The target is the abasic site processing protein from Roseomonas mucosa.

Target sequence: MEGANDDDARSETIDTIASYKSAFAQRRCLIPVSAFYEWTGDKSPKTKWQFTLPGSEWFCFAGIWDRAETADGVVESYALTTLPPDPAFEKYHDRAPLVLERADYAAWLDSPSSAKALFTHPKRLPLQVELATV

Starting binder sequence: MRSSLDPDEVTREEAERIIRESPAVERVDLGNGTTLERLSDGNFLVRSPASRDGPVVIRFPDPDANLVVPPGSRLIFRIEIERER

A model of the two together, with the target as the first chain:
């Protein structure tokens, strides 16, 4: 459970699946970024797309985190909460990150029930997409 | 890697100078009296009251670290925000 792409927590099961239910219940976090990236295409080099939120220099993903002791010491990890994509996003990836409106940061942090409301009826913020340079 | 508090912790006097000289230009309520502000100098300030039930965690993907904000604390930090990234 490290990195951005393959360490995602699907909202449909985040509160029930053994891997994530404790972290969703107790270890929610905000993940501030200025942009994020998706890649499309079957052949190398893939097309790289940059996503930003118009009018905002930064925004947050809804996240969860974990802490584990390993043979090499304490490891911390995080996962982005993901949703099924809306029609505007699905041509880029089959999962969309839960991007929070600033008014909803407190609700994500406050409780599992207030956090769950945010992915049950998500606002789908209007992301801007542009080609990224390699 | 790791949940670190603030290895670049500033003195109380330095924090008060930064806050005085760099007014907040954005403010976000994180609930239970905790606030996140963007200061005019580009820094962020998080204040969490002693009455808050538990810390607030902000996860930075780059660098790969948690920022833990305990009850009764204030932390000043900077994140890199690039227009072409």

Every structure and binding effect described here comes from computation, so none should be taken as an experimental result.

We begin with F44M and V57P. This mutant is predicted to bind more weakly than the starting design, which serves as the reference. There, the binder's Phe44 rests against the target's Trp58, and its Val57 against the target's Trp65. Methionine gives up the aromatic ring and proline fits poorly in a strand, so either could be responsible. The mutant has no reliable pose to settle the matter.

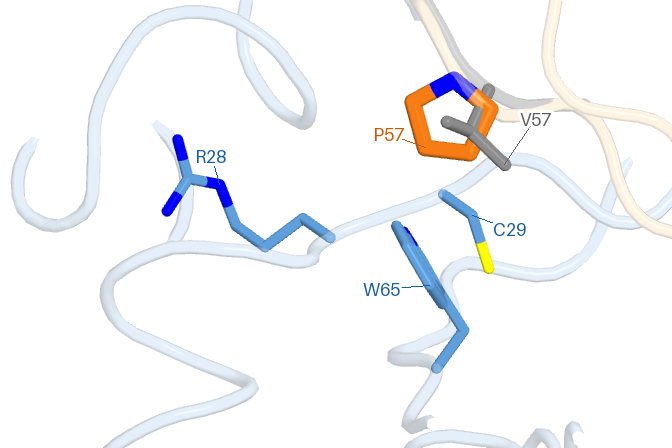
V57P beside the target's Arg28, Cys29 and Trp65, with the old side chain gray, the new one orange and target residues blue. Here and below, any dashes link polar atoms that lie close in one sampled model; some don't hold up in repeat predictions, and the text doesn't count them.

Compared with the reference, the mutant carrying D29E and F60V shows about the same predicted affinity. Binder position 29 only brushes the target's Ala106, before and after. Phe60 lies against the target's Pro32, whereas the smaller valine makes no lasting contact, and the binder shifts. That ring appears dispensable in this pairing, but neither change is kept.

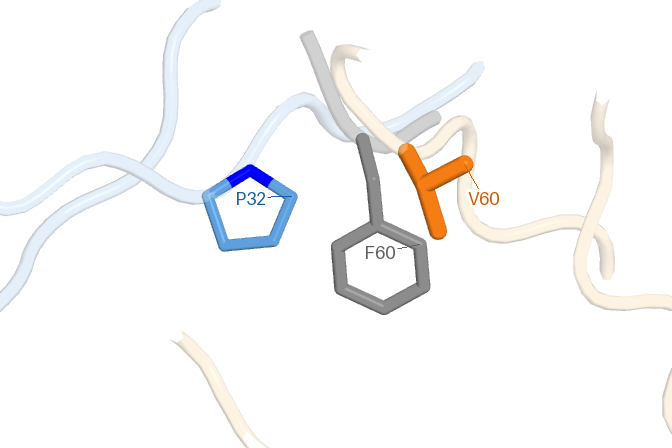
F60V next to the target's Pro32.

If we introduce E26R and N66T, the model gives much looser binding. The binder's Glu26 hydrogen-bonds to the target's Trp58 and forms a salt bridge with its Arg102, while the binder's Asn66 hydrogen-bonds to the target's Glu76. The mutant cannot be placed with confidence, but an arginine facing Arg102 would plausibly turn attraction into repulsion.

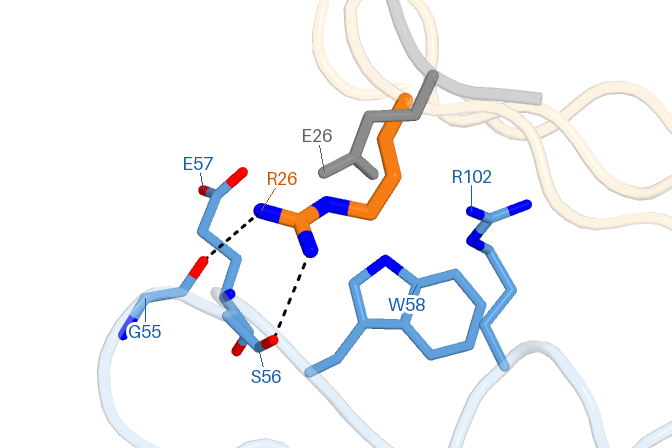
E26R with the target's Glu57, Trp58 and Arg102.

Introducing G31A and N66T sharply lowers predicted affinity and leaves the pose uncertain. The binder's Gly31 just grazes the target's Ala106, and there may be little room for a methyl group. Threonine at 66, branched and shorter than asparagine, may fail to reach the target's Glu76. It features in both large losses so far, though never alone.

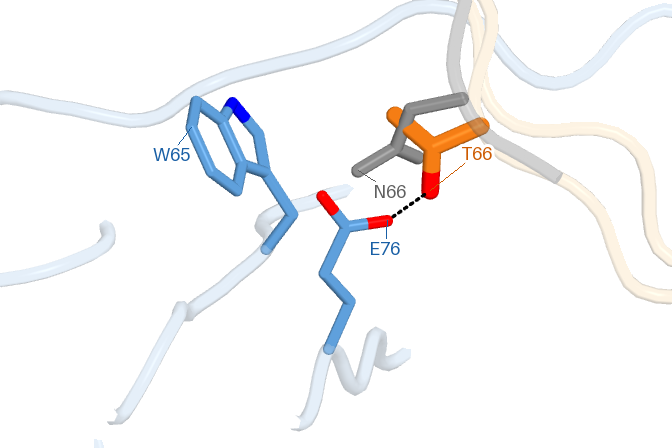
N66T near the target's Trp65 and Glu76.

Our calculations indicate that F44V and N66S disfavor complex formation. Both shorten a binder side chain that touches the target, at Trp58 and Glu76 respectively. No dependable pose emerges, but valine probably covers less of the tryptophan, and serine may be too short to inherit asparagine's hydrogen bond.

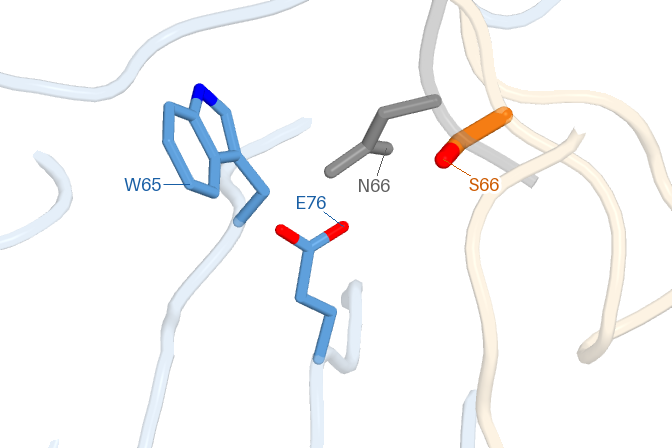
N66S near the target's Trp65 and Glu76.

With the reference as the baseline, L30N and I81V lower predicted affinity. The binder's Leu30 nestles against Tyr105 and Leu109 on a target helix, while its Ile81 hardly meets the target's Ser34. The mutant's placement is unresolved. A polar amide on that greasy helical patch seems the likelier problem.

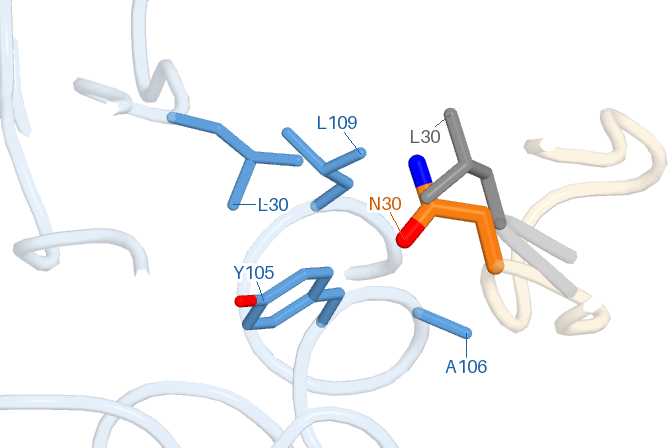
L30N laid onto the reference pose, with the target's Leu30, Tyr105, Ala106 and Leu109.

Next we evaluate V28E and D29V. This mutant is expected to bind far more weakly than the reference, and it has no trustworthy pose. The binder's Val28 tucks among the target's Trp58, Arg102 and Tyr105, whereas its Asp29 only skims the target's Ala106. Even with an arginine nearby, pushing a carboxylate between aromatic side chains is probably costly, because it must shed water.

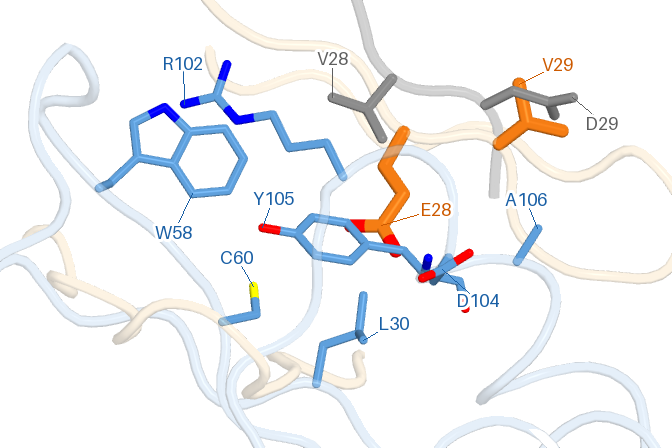
V28E and D29V overlaid on the reference pose, with the target's Trp58, Arg102, Tyr105 and Ala106.

Relative to the reference, the mutant with L30F and E84S shows a loss of predicted affinity. The binder's Glu84 has only a glancing contact with the target's Gln50, which draws attention to position 30. Phenylalanine is hydrophobic like leucine, but its broad, rigid ring may not fit against the target's Tyr105 and Leu109. Without a firm pose, that remains an inference.

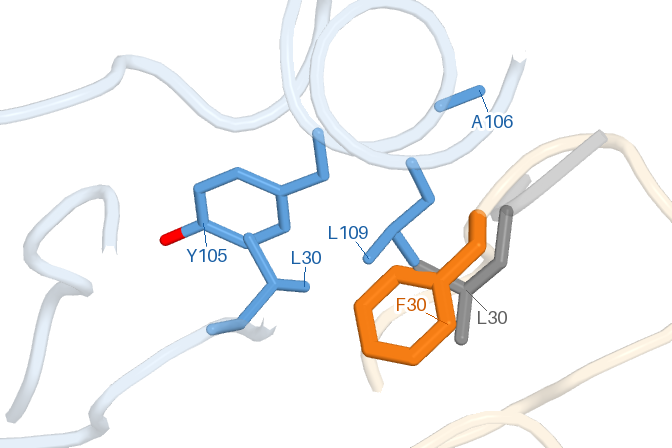
L30F among the target's Leu30, Tyr105, Ala106 and Leu109.

With R38L and V56T in place, we see looser binding in the calculation and no settled pose. The binder's Arg38 forms a salt bridge with Glu57 in a target loop, which leucine cannot do. Its Val56 is at the fringe of the target's Leu109, and threonine keeps a similar shape, so the missing charge is the more obvious suspect.

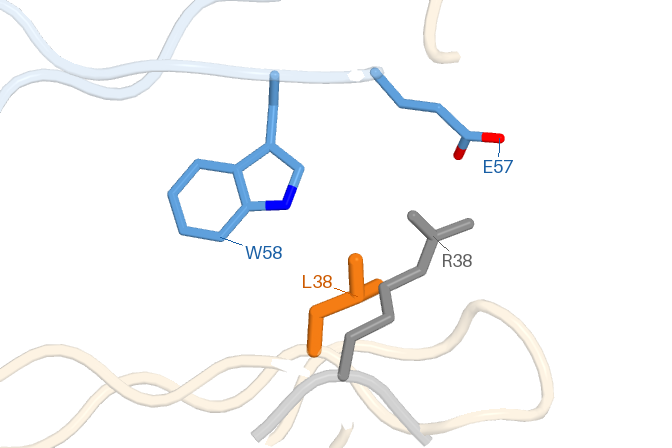
R38L beside the target's Glu57 and Trp58.

Putting R59E and N66S into the binder lowers its computed affinity. The binder's Arg59 lies against the target's Cys29 and makes a backbone hydrogen bond with the target's Leu30. Glutamate could keep that bond in principle, but its short, charged side chain may suit the surface less well. Serine again puts the bond to the target's Glu76 at risk, and the pose is too uncertain to separate the effects.

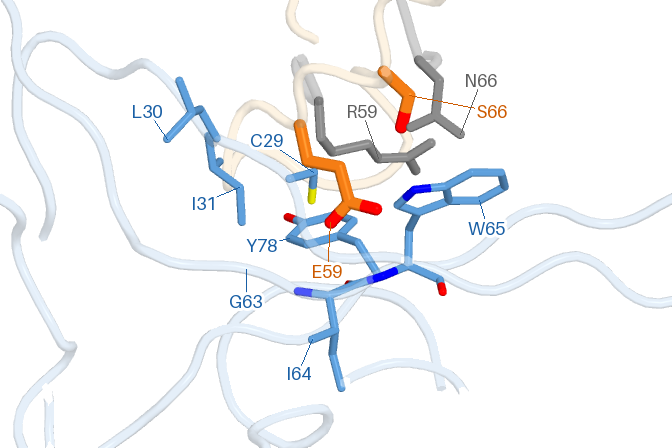
R59E and N66S laid onto the reference pose, with the target's Cys29, Leu30, Trp65 and Tyr78.

The calculations suggest that R38K and P61S work against complex formation, and they offer no clear pose. Lysine keeps the positive charge but may lack the reach and geometry with which the binder's Arg38 meets the target's Glu57. The binder's Pro61 only lightly touches the target's Ile31 and Tyr78, though replacing it could also loosen its loop.

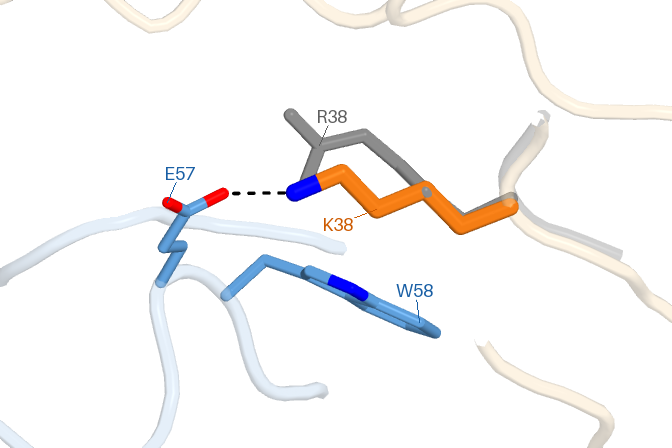
R38K beside the target's Glu57 and Trp58.

Taking the reference as the baseline, L30E and E82K greatly reduce predicted affinity. The binder's Glu82 scarcely contacts the target's Ser34, while glutamate at 30 would bring a charge to the hydrophobic patch of the target's Tyr105 and Leu109. The mutant's position is unreliable, but the result fits a preference for leucine there.

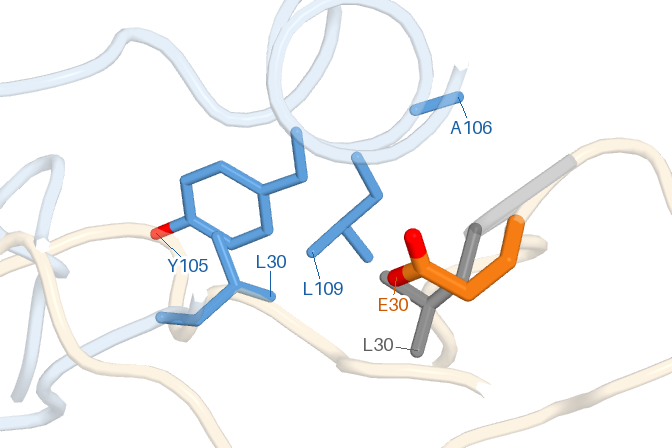
L30E overlaid on the reference pose, with the target's Leu30, Tyr105, Ala106 and Leu109.

We then evaluate N32R and R59F. This mutant is predicted to bind far more strongly, and it becomes the reference. The binder's Asn32 only grazed the target's Asp110, but arginine forms a salt bridge with it. Phe59 keeps the backbone bond to the target's Leu30 and the contact with Cys29, and now also spreads over the target's Trp65, Glu76, Ser77 and Tyr78 as the pose adjusts. A flat ring seems well matched to this partly aromatic sheet surface, although both changes may contribute.

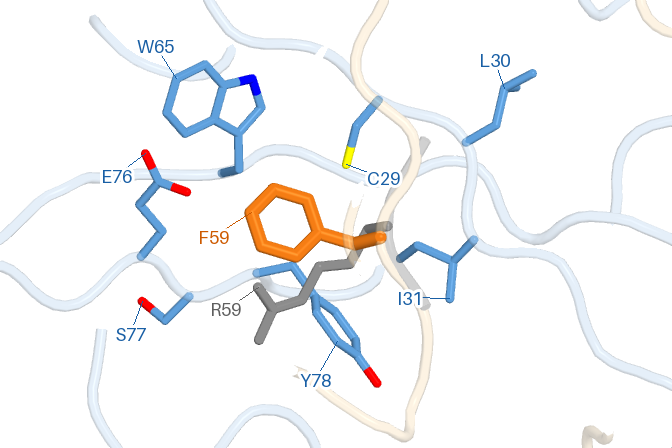
R59F with the target's Cys29, Leu30, Trp65, Glu76, Ser77 and Tyr78.

Against this new reference, the mutant carrying V28S and F59D shows a large loss of predicted affinity. Ser28 still touches the target's Tyr105 but lets go of its Trp58 and Arg102. Asp59 retains the backbone bond, yet packs only against the target's Tyr78. The binder shifts, and its Arg32 gains a hydrogen bond to the backbone of the target's Asp110, which apparently cannot make up for so much lost packing.

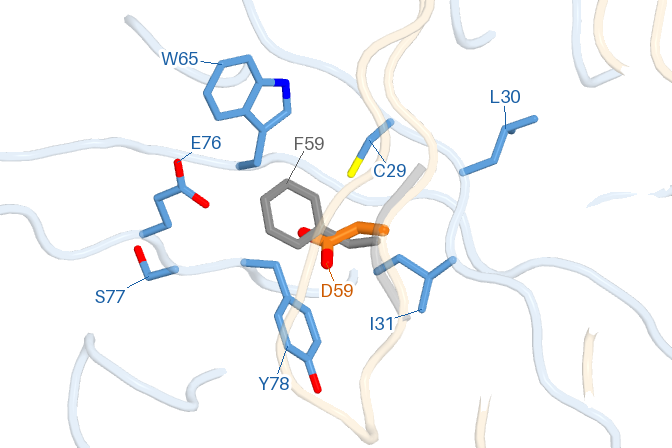
F59D with the target's Cys29, Leu30, Trp65, Glu76, Ser77 and Tyr78.

If we introduce F60L and E84Q, the prediction is much tighter binding, and both changes join the reference. Leu60 sits on the target's Pro32 just as phenylalanine did. Position 84 trades faint contacts with the target's Tyr37 and Lys48 for equally faint ones with Gln50 and Glu130. Neither local difference explains the gain. The pose shifts, however, bringing the binder's Phe77 onto the target's Pro32 and its Ile79 onto the target's Val33, while the backbone of its Glu80 hydrogen-bonds to the target's Ser34. The benefit may come from this reseating.

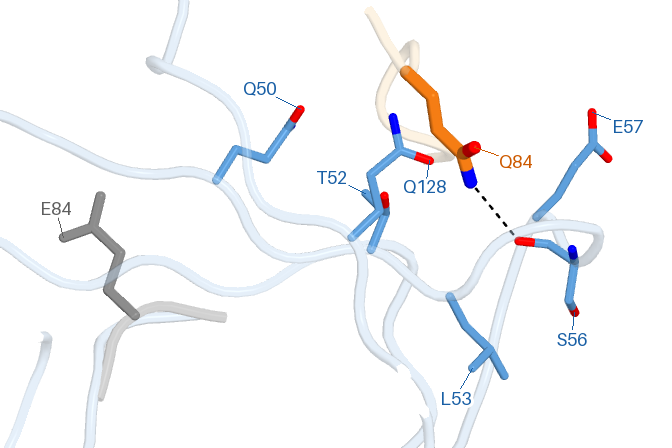
E84Q with the old binder laid onto the new pose, near the target's Gln50, Thr52 and Gln128.

Introducing L30P and F44L cuts expected affinity steeply, with no convincing pose. In the reference, the binder's Leu30 packs against the target's own Leu30, Tyr105 and Leu109. Proline would shrink that contact and could distort the strand. Leucine at 44, like methionine and valine before it, offers the target's Trp58 no aromatic partner.

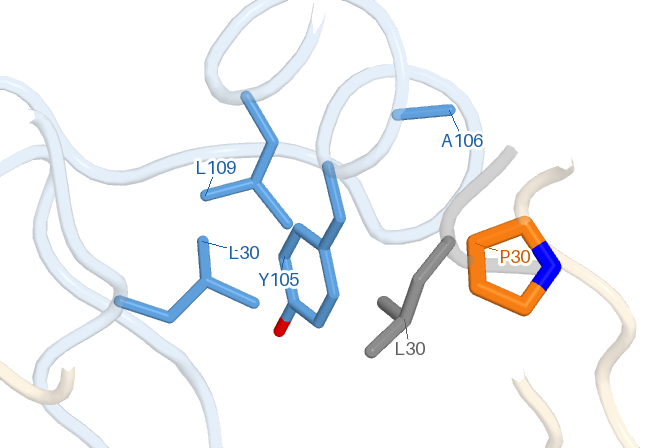
L30P laid onto the reference pose, with the target's Leu30, Tyr105, Ala106 and Leu109.

According to our calculations, G31L and E80V strongly disfavor the complex, whose arrangement becomes uncertain. The binder's Glu80 bonds to the target's Ser34 through its backbone, which valine could in principle also do. As with alanine earlier, a side chain at binder position 31 may crowd the target's helix near Ala106, or forbid a backbone shape that glycine allows.

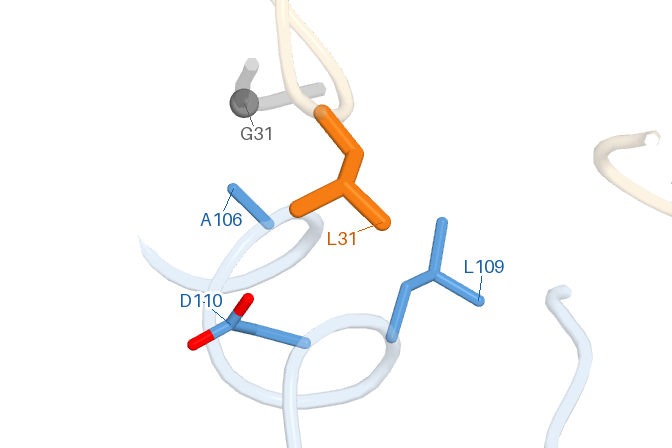
G31L near the target's Ala106, Leu109 and Asp110.

Set against the reference, D29R and I58V lower predicted affinity by a wide margin. The binder's Ile58 leans on the target's Leu30 and Pro32, and valine would trim that contact. Arginine reverses the charge at binder position 29, which hardly touches the target's Ala106. No reliable pose results, and the old contacts do not readily explain so large a drop.

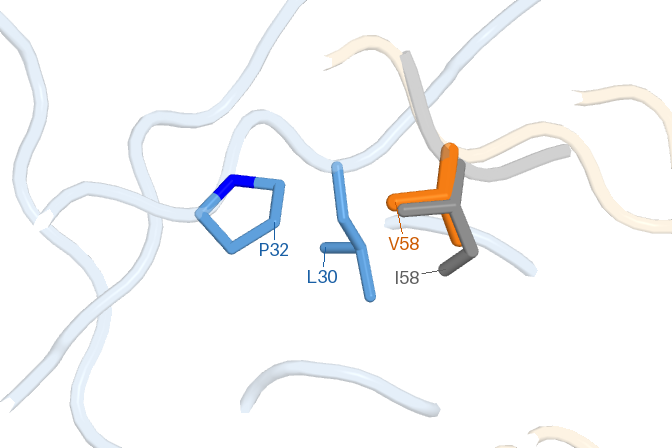
I58V beside the target's Leu30 and Pro32.

Now we evaluate V57R and I79L. This mutant is predicted to bind more strongly than the reference and replaces it. Arg57 keeps valine's backbone bond to the target's Leu30 and its packing on Trp65, and exchanges a contact with the target's Cys29 for a salt bridge with Glu76. Leu79 holds on to the target's Pro32 and Val33 and also reaches its Trp58. Elsewhere, the binder's Phe59 regains contact with the target's Cys29, and the binder's Leu30 slips off the target's Leu109. Either the new charge pair or the extra packing could account for the gain.

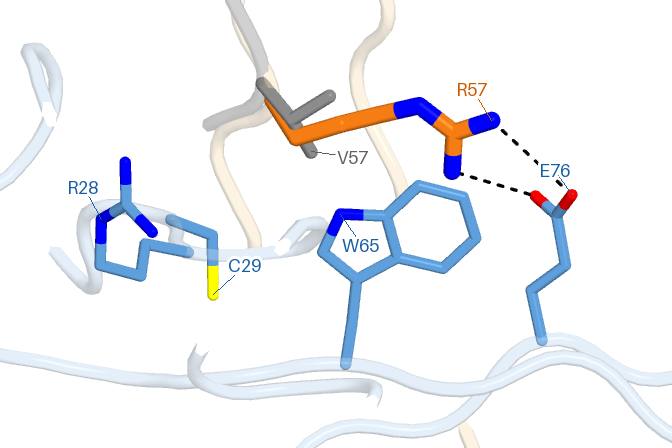
V57R with the target's Arg28, Cys29, Trp65 and Glu76.

That mutant is the best design overall. It carries N32R, V57R, R59F, F60L, I79L and E84Q, has a confidently modelled interface, and is predicted to bind far more strongly than the starting design.

Final binder sequence: MRSSLDPDEVTREEAERIIRESPAVERVDLGRGTTLERLSDGNFLVRSPASRDGPVRIFLPDPDANLVVPPGSRLIFRLEIERQR

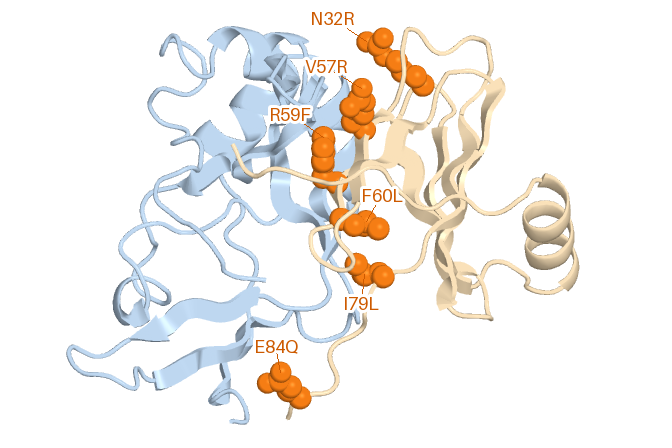
The whole final complex, with the target pale blue, the binder pale orange and side chains that differ from the start as orange spheres.

For this target, the predictions favor a binder strand whose backbone pairs with the target's Leu30 through positions 57 and 59. Position 59 does best with an aromatic ring over the target's Cys29, Trp65 and Tyr78, and position 57 with an arginine that lies along Trp65 to reach Glu76. The binder's Ile58, Leu60, Phe77 and Leu79 supply hydrophobic cover around the target's Pro32. Its Val28, Leu36 and Phe44 do the same for the target's Trp58, and its Leu30 for the target's Tyr105.

Around that core, the predictions favor complementary polar partners: the binder's Glu26 for the target's Arg102, Arg32 for Asp110, Arg38 for Glu57 and Asn66 for Glu76. In the final model, the binder's tail adds hydrogen bonds from Glu80, Glu82 and Gln84 to the target's Ser34, Tyr37 and Thr133.

The modelled losses argue against polar or acidic side chains at binder positions 28 and 30, acidic ones at 59, and proline in the contacting strands. They also discourage a bulky ring at 30, any side chain at 31, dropping the ring at 44, shortening Asn66 or Ile58, and disturbing the salt bridges. Since every mutant pairs two changes, these preferences are inferred from patterns, and they are firmest where several mutants agree.